Designing a minibinder against a plasmid maintenance system killer protein

The target is a plasmid maintenance system killer protein from Bacillota.

Target sequence: MDIIYKDAKTEKLCTNLKEATKKLNKDIAIKLMATINFIQSSSNLKDIISYPPYHFHNLSGKREGEFAIDIGGRKSGYRLILEPLDKNGERFKPCDIDKVTNSVKIILIVEVSNHYE

Starting binder sequence: KKKKKKKKKKKKKKKKKTKKKKFFEKLLEIVEELSKKLIDLFYYIMGKIEEAIESSSSSSALERIEKRIMRFFMNILAIFFAIEDILEDLIDAA

Computed backbone of the complex, before any changes:
């Protein structure tokens, strides 16, 4: 899949192991790099949704249209916030995403978030 | 007599379930220990490659090797992380 980053800060964090280790920690940085590698190697969004460790789910309220996957396992609270994009680089409506998962080939990475539930 | 036989079957089933859960917990511990060692090895190797890049006048080949080694480890680690999550699900179901 093609990955687009929201900003240069997020891109550096997701592509530079030293930066990720410095900003996060050794364990989370590795899991972030493995997640980015998995997404890059995936054929479409269906592969990401189907990978159980990510617990792919949509966000609500202000973040409707954004989705989250776990990147540090169940205990870490770290998540990768992403938006699936169509071939024109535009967002899907959340209700439409389930219909097109095998055709989504572009992901916007919005941020790496530390969130306790 | 019938009640006693039914109670004995329930107790036996409960013991079997607890034994199954402990088995999965032991496997998870082993897999987690292996993935930790794999992560330590990865950082050690990447550290040595970075040292070589910094001391080399021609680093483009080493940077390509660094990229390939990163990808190799990330692919392997993803497998271990998936196994850990599956085992966690099995433990919760038990």

Every structure and binding outcome below was computed by a model, and none was measured.

Binding-wise, the Y43T variant was predicted to be impaired. Tyr43, on the binder's first helix, had rested against the target's Leu17, Lys26 and Ile30, with hydrogen bonds to Thr21 and the Lys26 backbone. Threonine only grazed Lys26, and binder Phe42 also lost contact with Ile30. The side chain was probably too short to cover this patch.

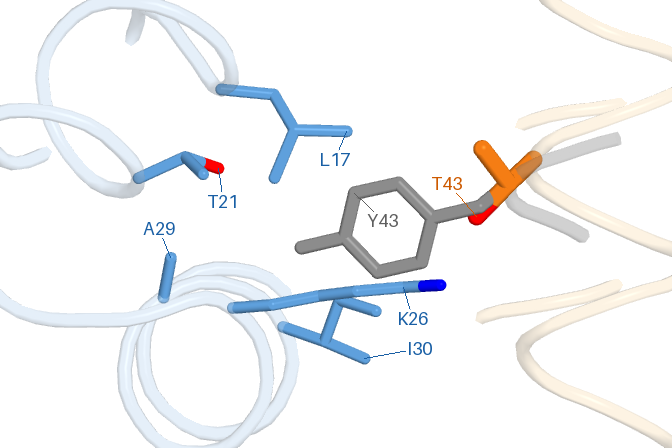
Y43T near the target's Leu17, Thr21, Lys26 and Ile30, with the old side chain gray, the new one orange and target residues blue. Throughout, dashed lines are the polar contacts of just the one model drawn; some don't hold up in repeat predictions, and the text doesn't count them.

The Y43L variant brought no gain and no loss in predicted binding, so the starting design remained the incumbent. Leucine gave up the hydrogen bonds and the reach to target Leu17 but still lay against Lys26 and Ile30. Set beside threonine, this suggested that nonpolar bulk mattered more here than tyrosine's hydroxyl.

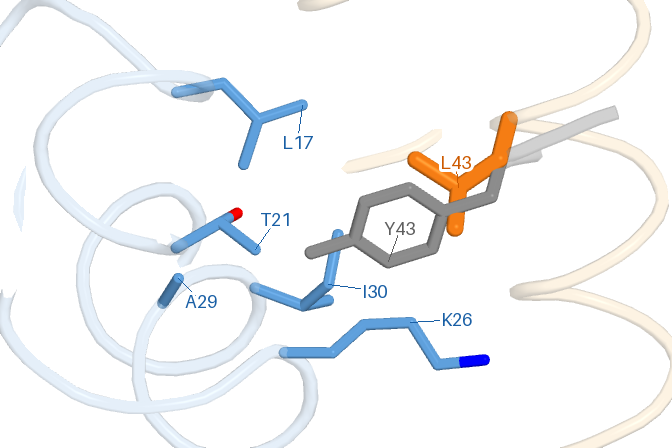
Y43L with target residues Leu17, Thr21, Lys26 and Ile30.

Swapped into the incumbent, D40E and E88Q did not appreciably alter modelled binding. Binder Asp40 had formed a salt bridge with target Lys26, whereas glutamate found no steady partner. On the second helix, Gln88 touched target Arg74 without the former salt bridge. Neither charge pair seemed essential, and Tyr43 was retained along with both original residues.

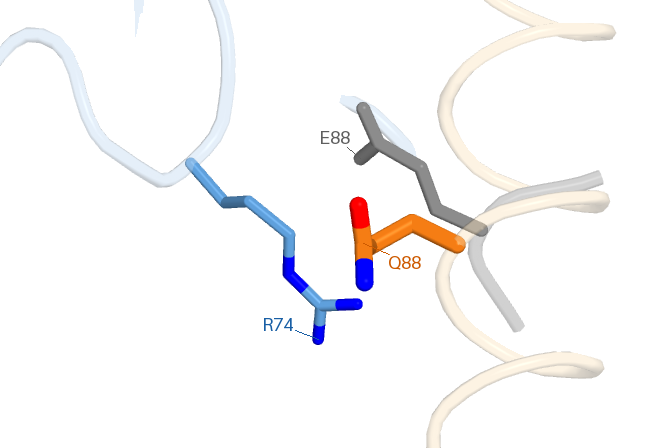
E88Q beside the target's Arg74.

Predicted binding improved with D85V, which became the incumbent. Asp85, on the binder's second helix, had touched target Pro53 and formed a salt bridge with Arg74. Valine traded that bridge for contact with Gly73 while staying against Pro53, whose nonpolar ring plausibly suited it better. Binder Met74 and Leu77 also gained contact with target Ile30, and Ala82 with Pro53, although Asp40 and Tyr43 lost some of their interactions.

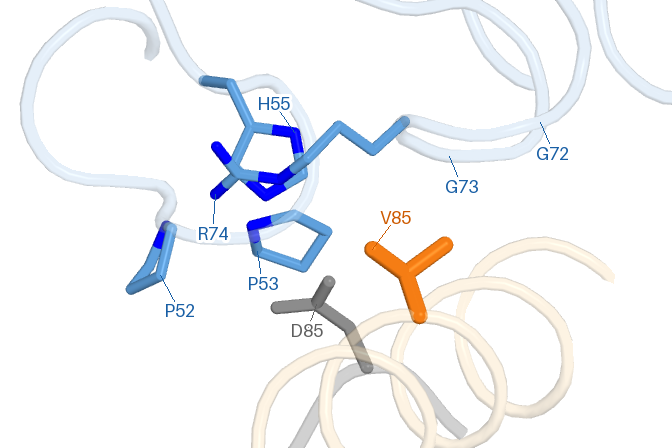
D85V among target residues Pro53, His55, Gly73 and Arg74.

The F81L variant was dropped, as it was predicted to bind far worse. Phe81, on the binder's second helix, had sat against Ile30, Lys31 and Ala34 of a target helix. With leucine, the model could not place the binder reliably, leaving no new contacts to interpret. The broad aromatic ring may have supplied coverage that leucine could not.

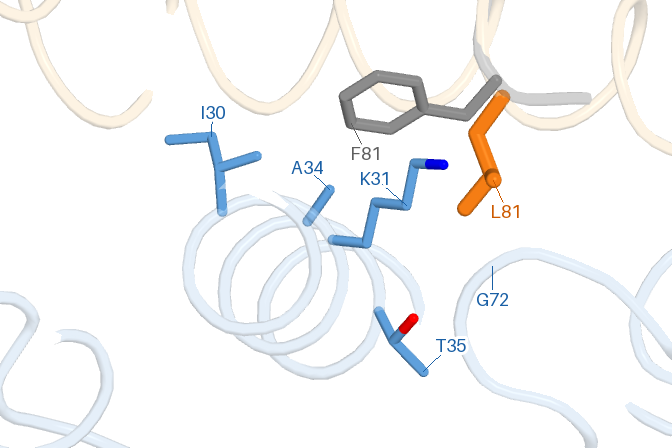
F81L with the target's Ile30, Lys31 and Ala34.

Introduced into the incumbent, A78M impaired computed binding. Binder Ala78 had only brushed the target's Ala34 and Tyr51, while methionine pressed against both and reached Phe38 and Tyr54. The added contacts did not explain the setback, though they showed that filling this space was not enough.

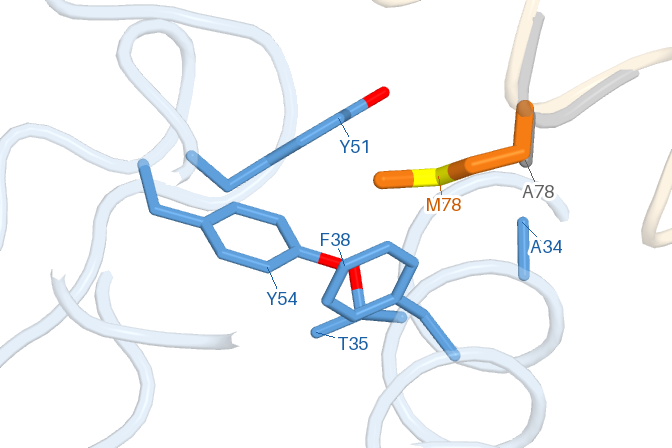
A78M facing target residues Ala34, Phe38, Tyr51 and Tyr54.

In predicted binding, the variant combining I39M and F81H was severely impaired. Binder Ile39 and Phe81 had both leaned on target Ile30, and the new pair yielded no trustworthy binding arrangement. A smaller, more polar ring at 81 was a reasonable suspect given the leucine result, but the methionine could also have contributed.

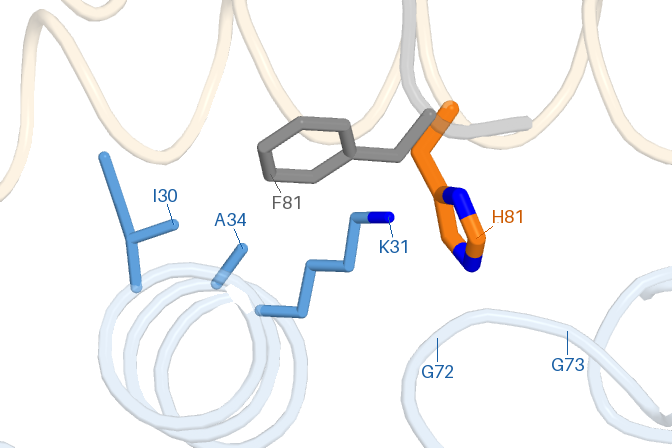
F81H near the target's Ile30, Lys31 and Ala34.

The variant with R71N and V85N was discarded for much weaker predicted binding. Binder position 71 only skimmed target Asn37, before and after. Asn85 stayed against Pro53 and hydrogen-bonded to the Gly73 backbone. A polar residue being less welcome here would fit the earlier gain from valine, but the two substitutions could not be separated.

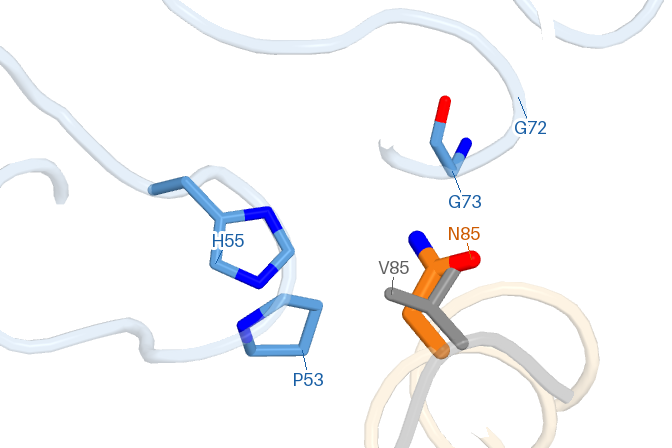
V85N with target residues Pro53, His55 and Gly73.

Added to the incumbent, R71S and L77F sharply weakened modelled binding. Binder Ser71 grazed target Asn37 as arginine had, and Phe77 met Ile30 as leucine had. Binder Tyr43 regained contacts with Thr21 and Ile30, but Met74 left Ile30 and Glu50 lost its salt bridge to target Lys18. The larger ring might have crowded its neighbors, or Arg71 might have mattered in a way its contacts did not reveal.

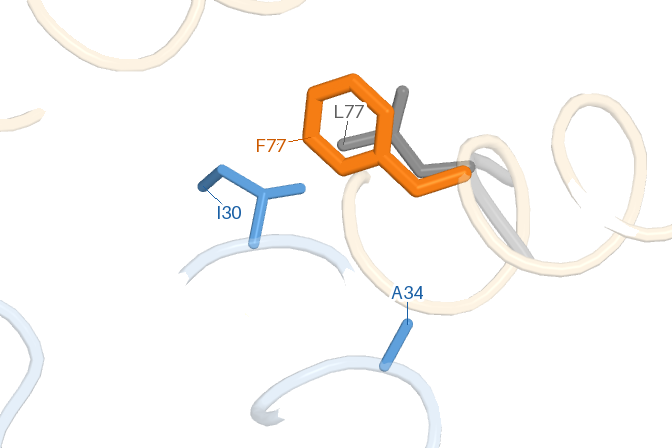
L77F beside the target's Ile30 and Ala34.

Binding-wise, the I86L variant was essentially unchanged in the prediction. Both side chains, on the binder's second helix, rested on target Pro53, so the position of the branch seemed unimportant. Isoleucine stayed.

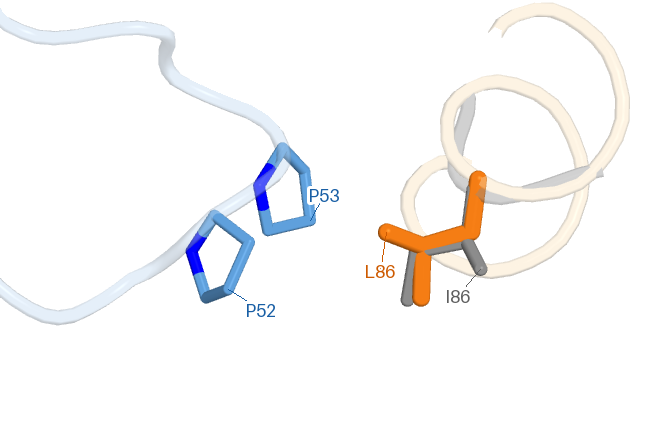
I86L with target residues Pro52 and Pro53.

The A82G variant was a keeper, predicted to bind the target better. Binder Ala82 had sat against target Tyr51 and Pro53, which glycine touched only lightly. However, binder Ala78 gained a backbone hydrogen bond to Tyr51, and Tyr43 recovered its contact with Ile30. Glycine usually costs helix stability, but removing the methyl group may have let the helix settle more snugly against the target.

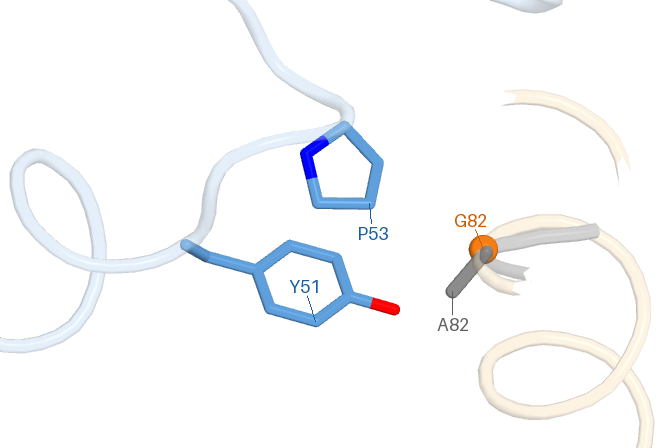
A82G near the target's Tyr51 and Pro53.

Swapped into this new incumbent, I86L did not noticeably alter predicted binding. Leucine again reproduced isoleucine's contact with target Pro53, so the glycine a turn away had apparently created no preference between them.

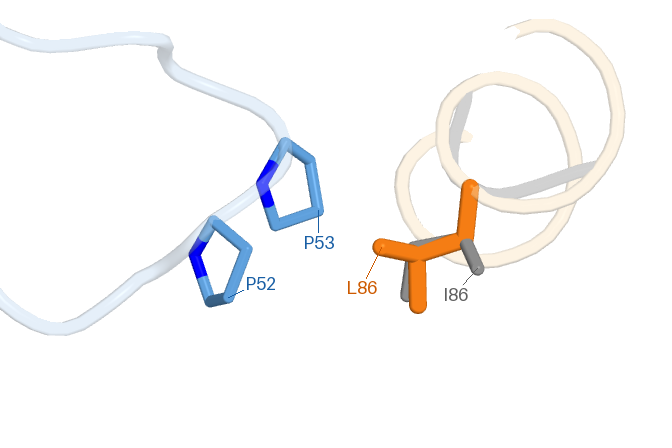
I86L in the Gly82 binder, with the target's Pro52 and Pro53.

Modelled binding was about the same with K15G and Y43L together. Binder position 15 had no lasting target contact either way. Leu43 kept only target Lys26, losing Leu17 and Ile30, and binder Phe42, Met74 and Leu77 also lost contact with Ile30. Those losses did not explain the level result, which nevertheless matched the earlier tolerance for leucine. Neither substitution was kept.

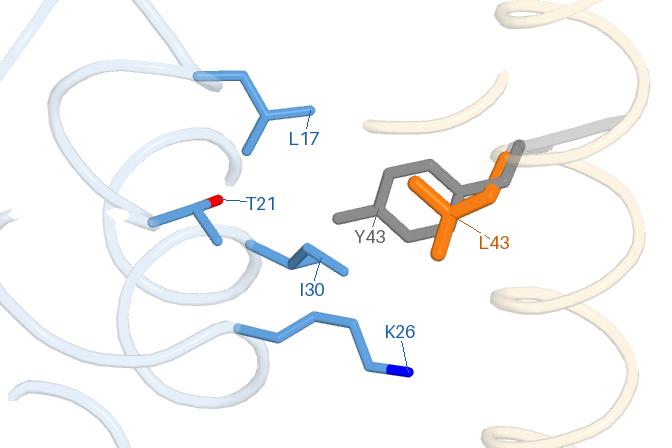
Y43L with the target's Leu17, Thr21, Lys26 and Ile30.

The F42I variant was one to drop, with far poorer predicted binding. Phe42, on the binder's first helix, had spanned target Leu17 and Ile30, but isoleucine hardly reached Ile30. Binder Asp40 regained its salt bridge to Lys26 and Tyr43 its hydrogen bond to Thr21, yet these evidently could not compensate. The ring's reach across the hydrophobic patch was probably what counted.

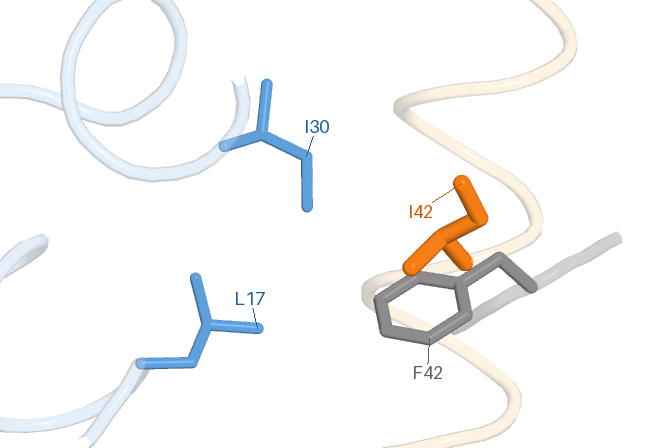
F42I facing target residues Leu17 and Ile30.

Placed in the incumbent, E50D left computed binding much as it was, and it was not adopted. Glu50, on the binder's first helix, had paired with target Lys18, while the shorter aspartate made only a glancing contact. That salt bridge seemed to contribute little.

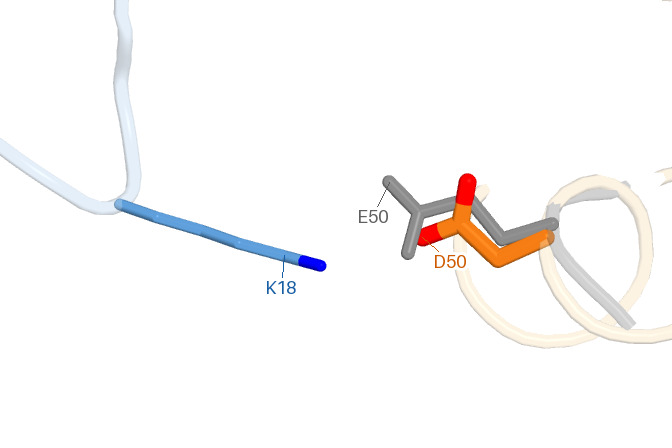
E50D beside the target's Lys18.

Binding-wise, the F81N variant was predicted to be greatly impaired. Asparagine kept target Lys31 but lost Ile30 and Ala34, and binder Ala78 lost its backbone hydrogen bond to Tyr51. New first-helix contacts with target Lys26 and Thr21 did not rescue it. Like the leucine and histidine variants, this pointed to a need for a large nonpolar ring.

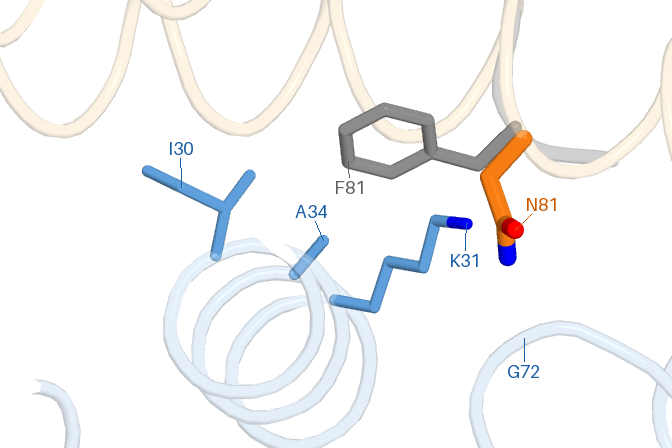
F81N with target residues Ile30, Lys31 and Ala34.

The variant with K1N and A78H was kept as the incumbent, since it was expected to bind better. Binder residue 1, in a loop, had no steady target contact before or after. His78 preserved the backbone hydrogen bond to target Tyr51, nestled against Ala34, Phe38 and Tyr51, and hydrogen-bonded to Tyr54, while binder Tyr43 slipped off Ile30. That bond to Tyr54 could explain the contrast with methionine, although histidine was never tested alone and Gly82 had arrived in between.

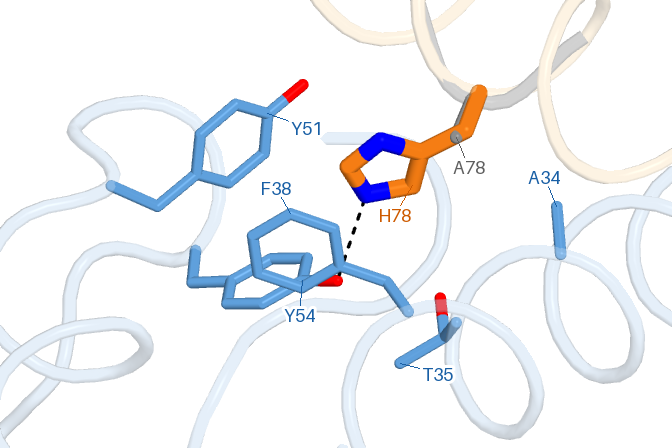
A78H among the target's Ala34, Phe38, Tyr51 and Tyr54.

Swapped into the incumbent, M74Q and D92G impaired predicted binding. On the binder's second helix, Gln74 retained methionine's contacts with target Met33, Ala34 and Asn37 but lost Ile30. Gly92 gave up a salt bridge to target Lys75. Binder His78 also lost its backbone hydrogen bond to Tyr51, though Tyr43 gained bonds to Thr21 and the Lys26 backbone. Reduced hydrophobic contact, the missing charge or both could have been responsible.

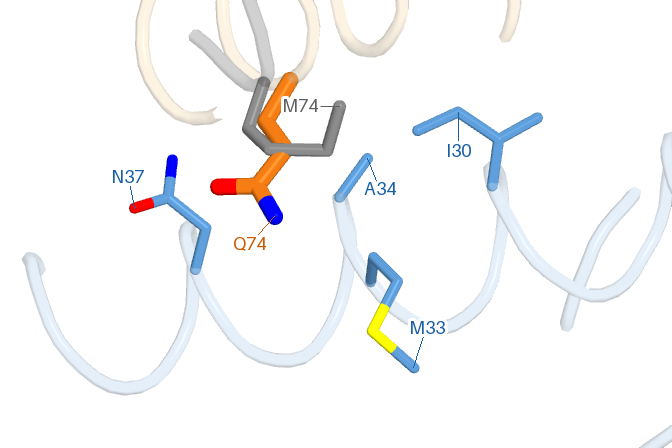
M74Q with target residues Ile30, Met33, Ala34 and Asn37.

The E63K variant offered no gain and no loss in modelled binding, and the incumbent stood. Neither glutamate nor lysine at this spot on the binder's second helix engaged the target steadily, which probably explained why reversing the charge mattered so little.

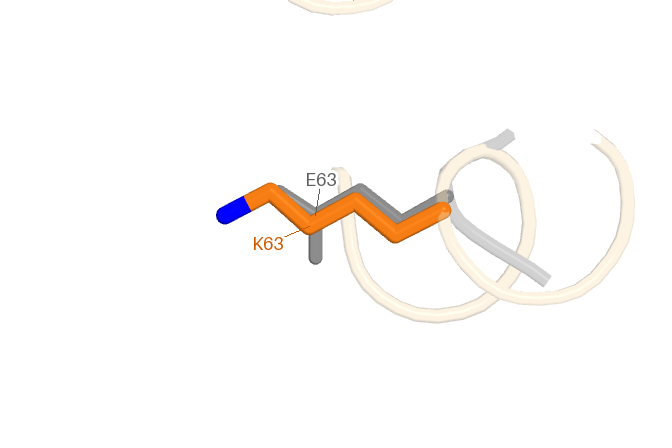
E63K, with no target residue close enough to be drawn.

The best design overall carried K1N, A78H, A82G and D85V. It was predicted to bind far better than the starting design, with a confidently modelled interface.

Final binder sequence: NKKKKKKKKKKKKKKKKTKKKKFFEKLLEIVEELSKKLIDLFYYIMGKIEEAIESSSSSSALERIEKRIMRFFMNILHIFFGIEVILEDLIDAA

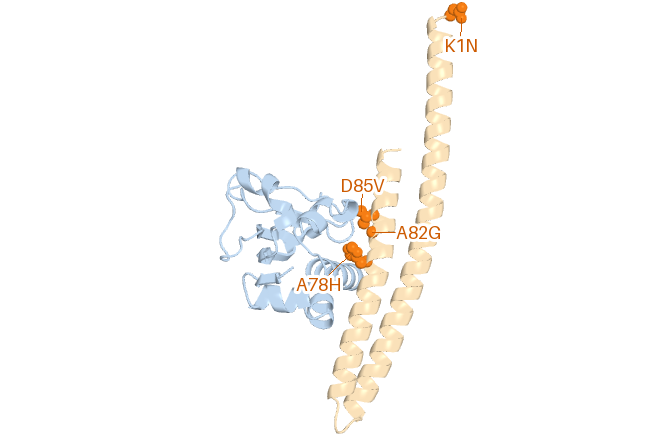
The final complex, with the target pale blue, the binder pale orange and side chains that differ from the start as orange spheres.

The predictions favored a binder that covered the target's hydrophobic surface around Leu17, Ile30 and Ala34. Phenylalanines at binder positions 42 and 81 were the clearest preferences, and position 43 needed some bulk, with tyrosine or leucine serving. Ile39, Met74 and Leu77 surrounded target Ile30 as well, and were worth keeping on the weaker evidence of paired substitutions.

Around the target's Tyr51, Pro53 and Tyr54, the predictions favored glycine at binder position 82, valine at 85, either isoleucine or leucine at 86, and probably histidine at 78. Binder Asp89 and Asp92 paired with target Arg74 and Lys75 in the final model, but their individual value was not established, and the salt bridges from binder positions 40, 50 and 88 appeared dispensable.

The changes to avoid, by these predictions, were smaller or more polar residues at 42 and 81, threonine at 43 and methionine at 78. Replacing Arg71, enlarging Leu77 or making 74 or 85 polar also called for caution, though each was judged only alongside another substitution.